The target is a bacterial DUF433 domain-containing protein, possibly one domain of it: MLTATNIGTLITCSPDVGNGRPMIAGTRTSVSRVVVLYKQGANAEEITRRISHLNLAQVYAALAYYHANRDQIENELAQAEAEYWTLAELHSFATD

The starting binder is a nanobody, numbered sequentially along its chain: QVQLVESGGGLVQAGGSLRLSCAASGSNFRALAFGWYRQAPGKQREVVATSLTSGRTEYADSVKGRFTISRDNDKNTVDLQMNNLKPEDTADYYCRALQRIGPSTFESYWGQGTQVTVSS

A model of the two together, with the target as the first chain:
């Protein structure tokens, strides 16, 4: 066992949590949730204020994972966006 | 808070062209997804064209080849170029923006609309 934190263990991909999507270990917070705030312009300190159960190590690990796996995360975000439009097209716009 | 203002509607003869514009403010424009919708009198609102954050565009079958959605990131506008207009294109046209608030969650914003009338 390492006596210091192995940064790689801060991110986990378990079918039991998040349906296999990259998650911050020990939480129900996904890498994608951190990435959404990051893409809106938040830095790591701002992200820890918004997701107050995360510390800086967890936020930086999520961002490092994102940059190392950009295609994976970007595809997840794009698929969710496309699925949102599909559901909106299936539902009637009676009144808004 | 995203604010959308449409412009460019009016009266045009069948076969003509019109360019609608949607000015967006109050959020990072590049991070928004957009759609143009229309509602004819007595009908339900329908999607006409969409522009995803990826740059992917989609069109209703009734307008494919005639309408083009485009973005201007410098002006923060989303335009709908409408060519070869037909009387059945007569409707109120609405701009919609989607702001991503989570990995799979979005907040939706609507403009007030601009009217297009196509005369025969």

All structures and effects on binding described here are computed predictions, not laboratory measurements.

## Leu98Ile and Phe106Tyr

In the binder's CDR3, Leu98 rests against target Tyr84 and Trp85, and Phe106 against target Ala80, Glu81 and Tyr84. What do Leu98Ile and Phe106Tyr do to the starting design?

The mutant greatly underperforms in silico, with no reliable placement on the target. This patch may be sensitive to altered branching, an added hydroxyl, or both.

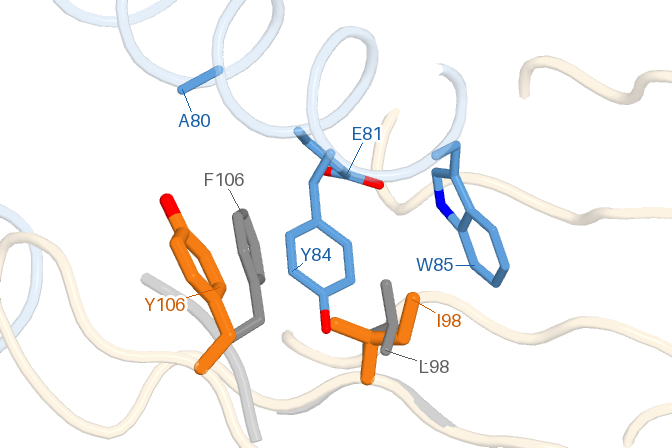
Leu98Ile and Phe106Tyr are overlaid on the earlier pose near target Tyr84 and Trp85, with old side chains gray, new ones orange and target residues blue. Only one of the repeated predictions is pictured each time, with dashes for its possible hydrogen bonds; the description keeps to bonds found in a majority of the models.

## Phe34Trp, Thr53Ser and Ser104Glu

Phe34 in CDR1 grazes target Trp85, Thr53 in CDR2 hydrogen-bonds to target Glu81, and Ser104 in CDR3 brushes target Ala80. How do Phe34Trp, Thr53Ser and Ser104Glu fare?

They are predicted to impair binding. The nanobody shifts, and none of the new residues holds a consistent contact. Losing the Glu81 bonds probably matters, though the cause of the shift is unclear.

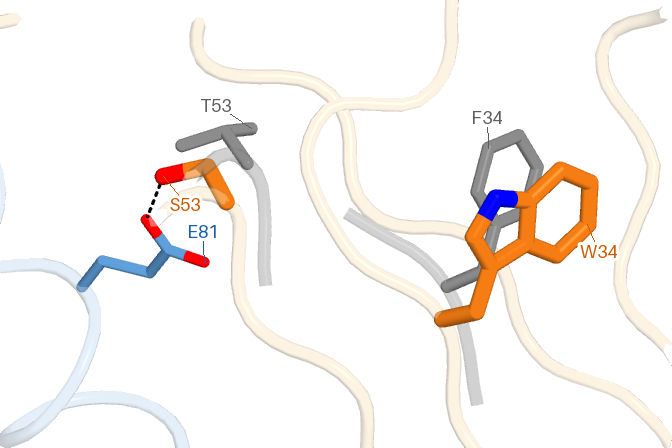
Thr53Ser and Phe34Trp are shown with target Glu81.

## Leu52Ile and Thr53Lys

Leu52 in CDR2 lies against target Glu81 and Trp85, beside Thr53 and its bonds to Glu81. What follows from Leu52Ile and Thr53Lys?

The pair comes out behind in the prediction. The binder moves, both positions disengage, and its Ala33 leaves target Trp85. Lysine could pair with glutamate, but may be too long to replace a short hydroxyl here.

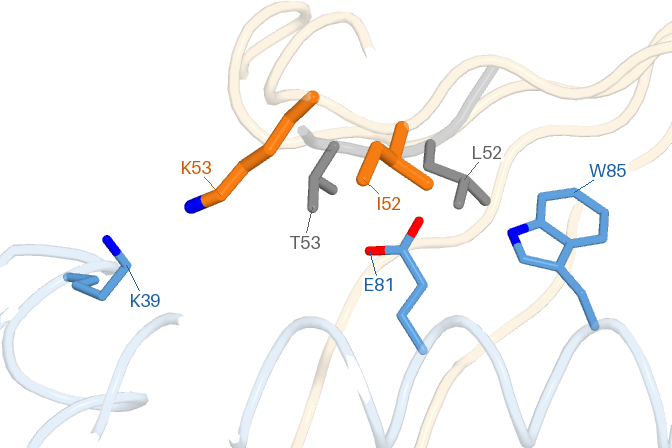
Leu52Ile and Thr53Lys appear with target Lys39, Glu81 and Trp85.

## Phe34Asn, Gly35Ile and Ser104Asn

Phe34 and Gly35 in CDR1 skim target Trp85, as Ser104 does target Ala80. What is the effect of Phe34Asn, Gly35Ile and Ser104Asn?

They are expected to reduce affinity sharply, and the binding mode becomes uncertain. Such light contacts explain little; the CDR1 changes may instead disturb the nanobody's own packing.

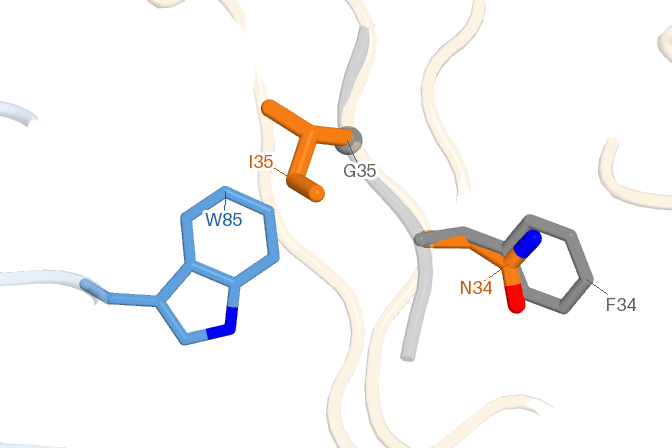
Gly35Ile and Phe34Asn are overlaid on the earlier pose beside target Trp85.

## Phe34Met, Arg96Met and Leu98Ser

Arg96 in CDR3 lies against target Trp85, which Leu98 also covers and Phe34 grazes. How does the binder respond to Phe34Met, Arg96Met and Leu98Ser?

It falls far behind in the prediction, without a dependable pose. Serine offers little nonpolar surface and methionine lacks arginine's flat, charged tip, so the tryptophan probably loses much of its cover.

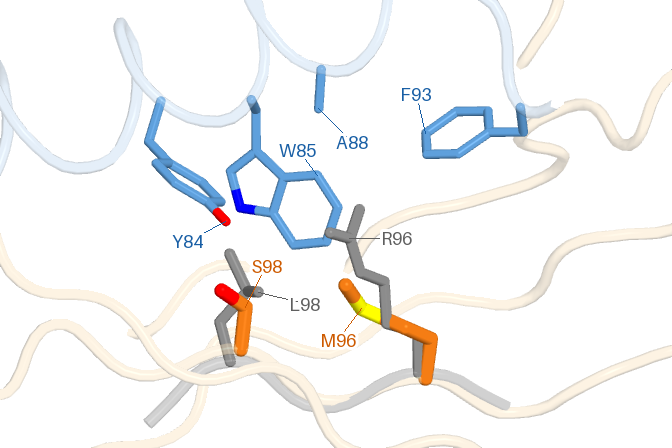
Leu98Ser and Arg96Met are overlaid on the earlier pose near target Tyr84 and Trp85.

## Thr53Asn and Pro103Leu

Thr53 bonds to target Glu81, while Pro103 in CDR3 sits against target Ser32 and Arg33. Where do Thr53Asn and Pro103Leu leave the design?

The mutant underperforms in silico, and its placement is doubtful. Asparagine may misalign the hydrogen bonds, or leucine may be too long for proline's niche.

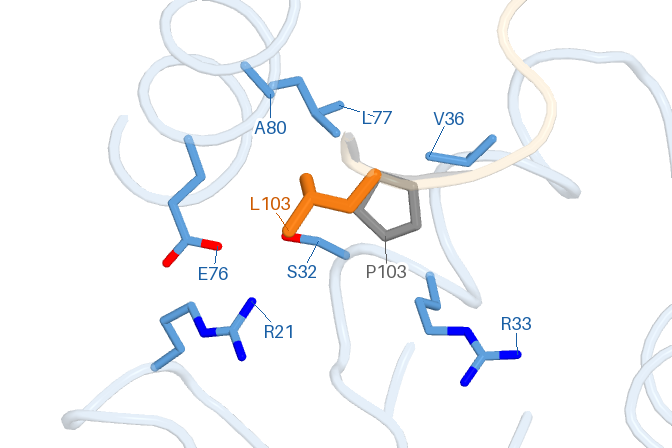
Pro103Leu is shown with target Ser32, Arg33 and Val36.

## Arg56Tyr, Ser104Pro and Glu107Pro

Arg56 in CDR2 and Glu107 in CDR3 have no lasting target contact, and Ser104 only brushes target Ala80. What about Arg56Tyr, Ser104Pro and Glu107Pro?

These are predicted to impair binding severely, leaving no credible pose. Proline restricts the backbone, so adding two could distort the loop that presents Phe106.

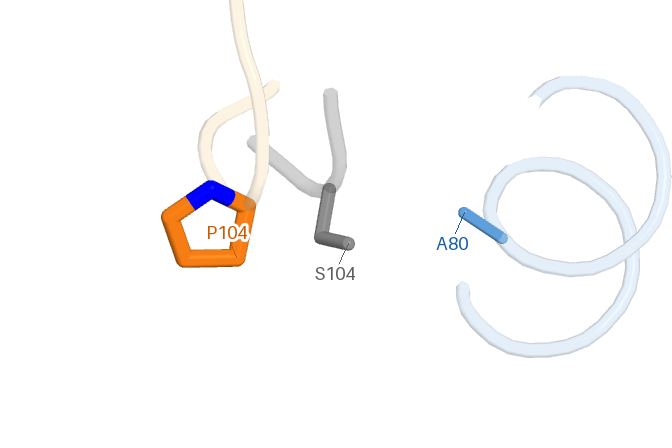
Ser104Pro is overlaid on the earlier pose beside target Ala80.

## Gly102Asp and Ser104Gly

In CDR3, Gly102 lightly touches target Val36, and Ser104 target Ala80. How do Gly102Asp and Ser104Gly compare with the current lead, still the starting design?

They are expected to reduce affinity, even though Asp102 forms a salt bridge with target Arg33 and Gly104 skims target Ala80 and Tyr84. The contacts do not explain the loss; moving the glycine may change the loop's preferred shape.

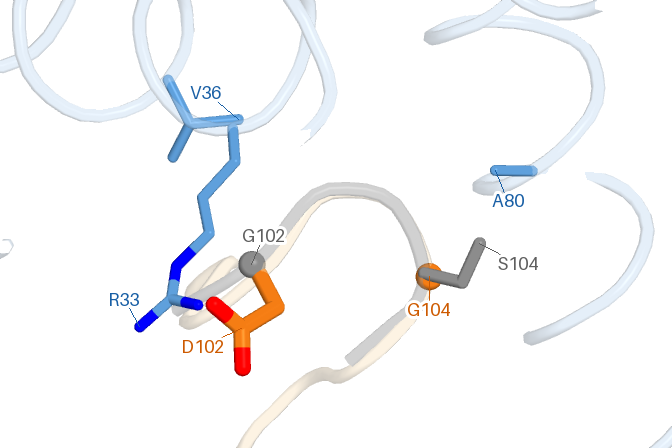
Gly102Asp and Ser104Gly appear with target Arg33, Val36 and Ala80.

## Phe34Met, Arg96Leu and Pro103Val

Phe34 grazes target Trp85, Arg96 leans on it, and Pro103 meets target Ser32 and Arg33. What comes of Phe34Met, Arg96Leu and Pro103Val?

The mutant underperforms by a wide margin in silico and cannot be placed reliably. Like the earlier Arg96Met mutant, it removes the arginine and includes Phe34Met, so either could be responsible.

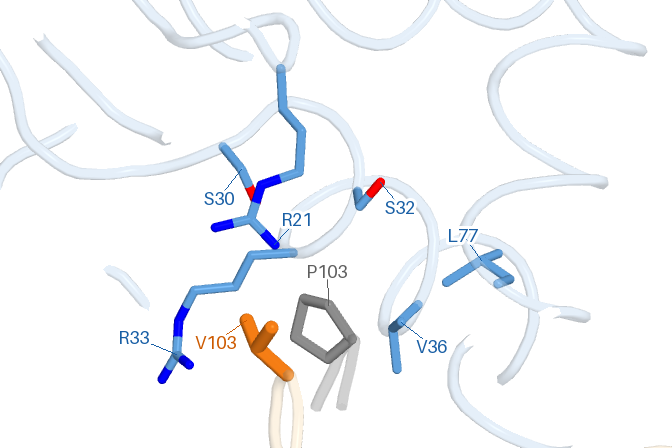
Pro103Val is overlaid on the earlier pose near target Ser32 and Arg33.

## Thr53Pro, Pro103Arg and Ser104Pro

Thr53 binds target Glu81 through backbone and side chain, Pro103 meets target Ser32 and Arg33, and Ser104 brushes target Ala80. What happens with Thr53Pro, Pro103Arg and Ser104Pro?

A steep drop in affinity is expected, and no pose is convincing. Proline has neither a hydroxyl nor a backbone NH to offer Glu81, and Arg103 may be repelled by target Arg33.

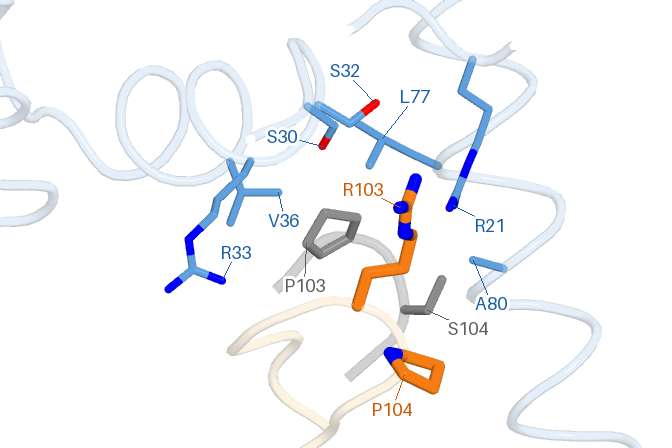
Pro103Arg and Ser104Pro are overlaid on the earlier pose near target Ser32, Arg33 and Ala80.

## Leu98Phe, Ile101Val and Phe106Pro

Leu98 and Phe106 share target Tyr84, while Ile101 in CDR3 skims target Val36. How do Leu98Phe, Ile101Val and Phe106Pro perform?

They come out far behind in the prediction, with the pose unresolved. A ring at 98 may crowd the target's aromatics, and proline probably cannot fill the space Phe106 leaves.

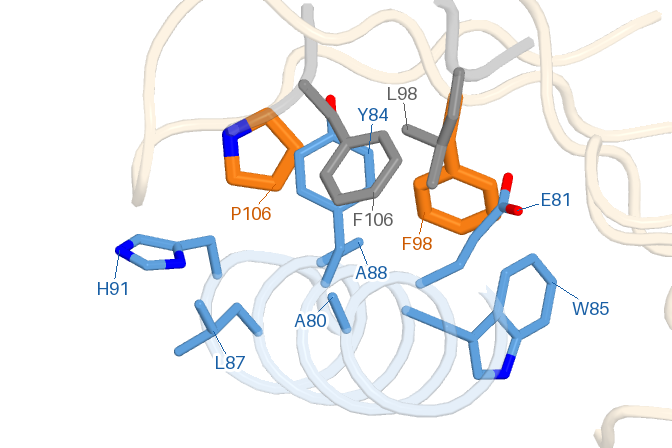
Leu98Phe and Phe106Pro appear with target Ala80, Glu81, Tyr84 and Trp85.

## Leu32Gly, Phe34Trp and Ser108Asp

Leu32 in CDR1 and Ser108 in CDR3 make no regular target contact, and Phe34 grazes target Trp85. What results from Leu32Gly, Phe34Trp and Ser108Asp?

This mutant outperforms the start in silico and becomes the current lead. The new residues make only light contacts with the target: Gly32 with Glu81, Trp34 with Trp85, and Asp108 with Tyr84 and Ala88. Binder Val47 leaves target Glu89, and Leu52 and Thr53 lose their packing against target Glu81. The contacts do not account for the gain, which may reflect better-seated loops.

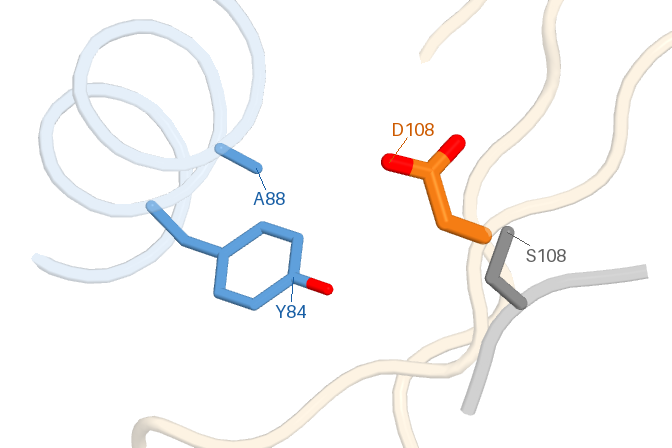
Ser108Asp is shown with target Tyr84 and Ala88.

## Thr53Ser and Pro103Val

In the current lead, Thr53 hydrogen-bonds to target Glu81, and Pro103 contacts target Ser32, Arg33 and Val36. What do Thr53Ser and Pro103Val do here?

They are predicted to improve binding, and both carry forward. Ser53 keeps the Glu81 bonds, while Val103 stays against Ser32 and Arg33. A small hydroxyl and a compact nonpolar group seem sufficient. Each change appeared earlier in a losing mutant, so the surrounding sequence appears to matter.

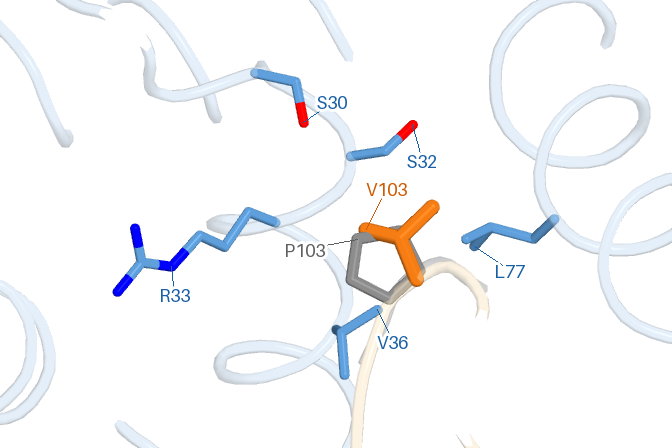
Pro103Val appears with target Ser32, Arg33 and Val36.

## Ser104Gly and Phe106Tyr

Ser104 now skims target Ala80 and Tyr84, and Phe106 still lies against target Ala80, Glu81 and Tyr84. How do Ser104Gly and Phe106Tyr fare?

The mutant lands far behind the current lead in the prediction, with no trustworthy pose. Both Tyr106 mutants lose heavily, hinting that the hydroxyl fits poorly, though neither isolates it.

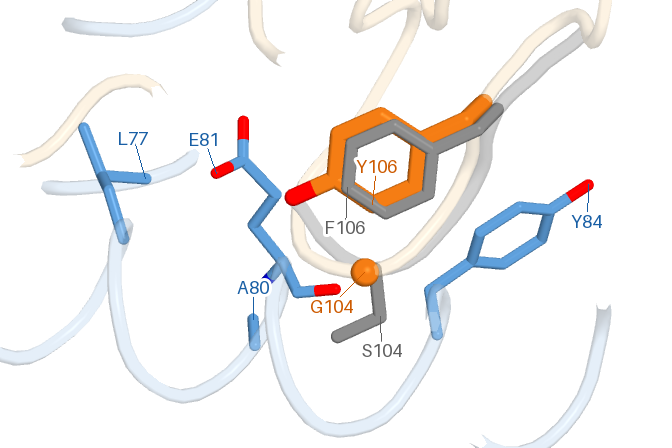
Phe106Tyr and Ser104Gly are shown with target Ala80, Glu81 and Tyr84.

## Ala33Ser, Thr50Ser and Ser104Glu

Ala33 in CDR1 contacts target Glu81 and Trp85, Thr50 in CDR2 rests on Trp85, and Ser104 skims target Ala80 and Tyr84. What is the effect of Ala33Ser, Thr50Ser and Ser104Glu?

They are expected to enhance affinity, making this the current lead. Ser33 bonds to target Glu81 through backbone and side chain, both serines touch target Trp85, and Glu104 forms a salt bridge with target Arg21.

Elsewhere, binder Arg96 gains a hydrogen bond to the Trp85 backbone, while Leu98 reaches Glu81 and Arg100 makes a salt bridge with it. Binder Tyr37 leaves Trp85, and Ser53 and Arg100 lose backbone bonds to target Glu81 and Gln40, respectively. The new polar pairings probably outweigh these losses, though no single change can be credited.

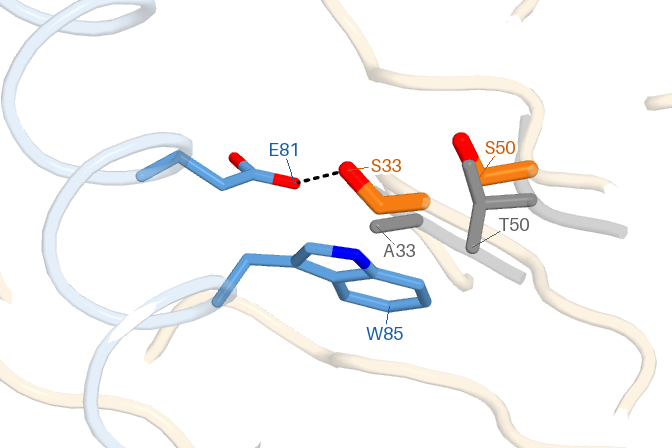
Ala33Ser and Thr50Ser appear with target Glu81 and Trp85.

## Ser53Thr, Phe106Ile and Asp108Gly

Ser53 bonds to target Glu81, while Phe106 and Asp108 both lie against target Tyr84. What follows from Ser53Thr, Phe106Ile and Asp108Gly?

The mutant greatly underperforms in silico, and its pose is uncertain. Threonine served at 53 in earlier leads, so reduced cover for Tyr84 is the likelier cause.

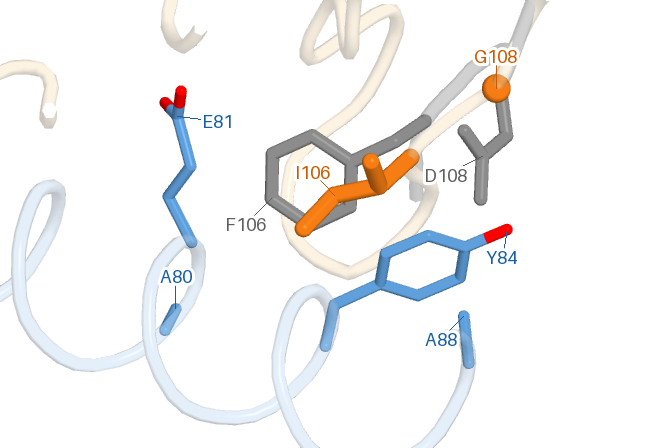
Phe106Ile and Asp108Gly are overlaid on the earlier pose near target Tyr84 and Ala88.

## Ser33Tyr, Arg100Met and Gly102Leu

Ser33 bonds to target Glu81, and Gly102 grazes target Val36. Arg100 in CDR3 rests on target Val36 and Leu77, bonds to the Leu77 backbone and pairs with Glu81. How do Ser33Tyr, Arg100Met and Gly102Leu perform?

They are predicted to impair binding greatly, with no dependable placement. Methionine cannot reproduce arginine's polar links, and the other changes may crowd the interface.

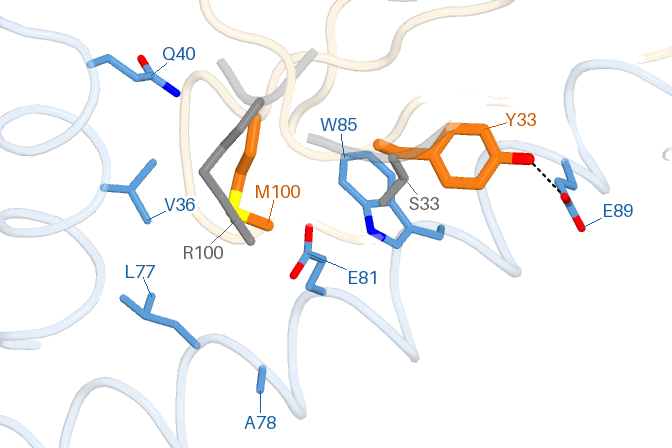
Arg100Met and Ser33Tyr are shown with target Val36, Leu77, Glu81 and Trp85.

## Ser33Asp, Ser50Thr and Phe106Leu

Ser33 bonds to target Glu81, Ser50 touches target Trp85, and Phe106 covers target Ala80, Glu81 and Tyr84. What comes of Ser33Asp, Ser50Thr and Phe106Leu?

They are expected to reduce affinity markedly, and no clear pose emerges. Aspartate probably repels Glu81, and leucine lacks the flat ring. Thr50, present in earlier leads, is less suspect.

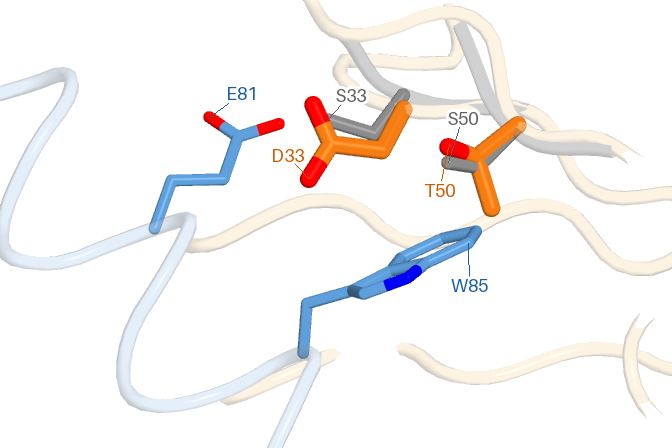
Ser33Asp and Ser50Thr are overlaid on the earlier pose near target Glu81 and Trp85.

## Leu52Val and Gly102His

Leu52 rests on target Trp85, and Gly102 grazes target Val36. Where do Leu52Val and Gly102His leave the design?

It comes out far behind in the prediction. Val52 loses contact, His102 merely skims Val36, and binder Arg96 loses its bond to the Trp85 backbone. Valine may be too short, and histidine may strain a turn suited to glycine.

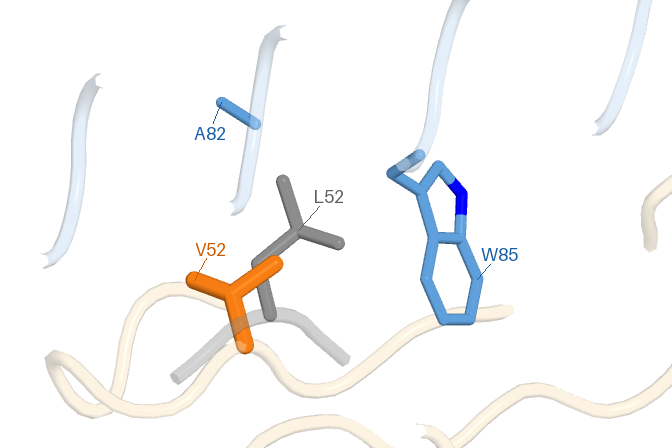
Leu52Val appears with target Ala82 and Trp85.

## The resulting design

The best design carries Leu32Gly, Ala33Ser, Phe34Trp, Thr50Ser, Thr53Ser, Pro103Val, Ser104Glu and Ser108Asp. It far outperforms the start in silico, with a confidently predicted interface.

Its sequence is: QVQLVESGGGLVQAGGSLRLSCAASGSNFRAGSWGWYRQAPGKQREVVASSLSSGRTEYADSVKGRFTISRDNDKNTVDLQMNNLKPEDTADYYCRALQRIGVETFEDYWGQGTQVTVSS

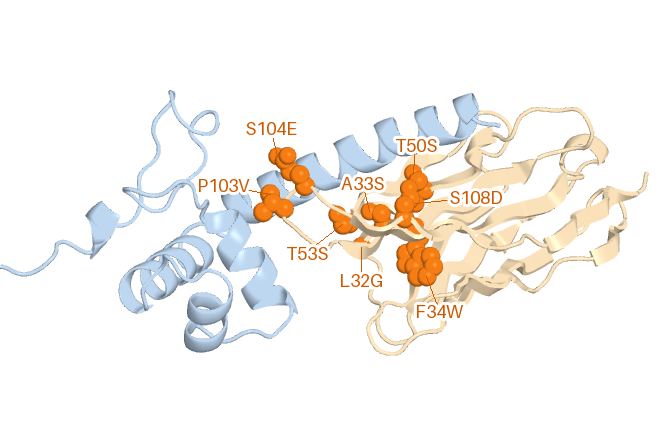
The whole final complex shows the target in pale blue, the binder in pale orange and the changed side chains as orange spheres.

## What this target wants

The predictions favor a binder centered on the target helix bearing Glu81, Tyr84 and Trp85. Glu81 suits hydrogen-bond donors and positive charge, supplied by binder Ser33, Ser53 and Arg100. The two aromatics suit close cover from binder Leu52, Arg96, Leu98 and Phe106, supported by Ser50 and Asp108.

At one edge, the models favor compact Val103 against target Ser32 and Arg33, acidic Glu104 opposite target Arg21, and a backbone bond from Ile101 to target Gln40. At the other, framework Tyr37 bonds to target Glu89 and joins binder Arg45 against target Phe93.

The predictions argue against replacing binder Leu52, Arg96, Leu98, Arg100, Gly102 or Phe106, adding prolines to CDR3, or placing bulk or negative charge at 33. Because every mutant combines changes, these preferences are inferences, best supported at Phe106, where every replacement accompanies a large predicted loss.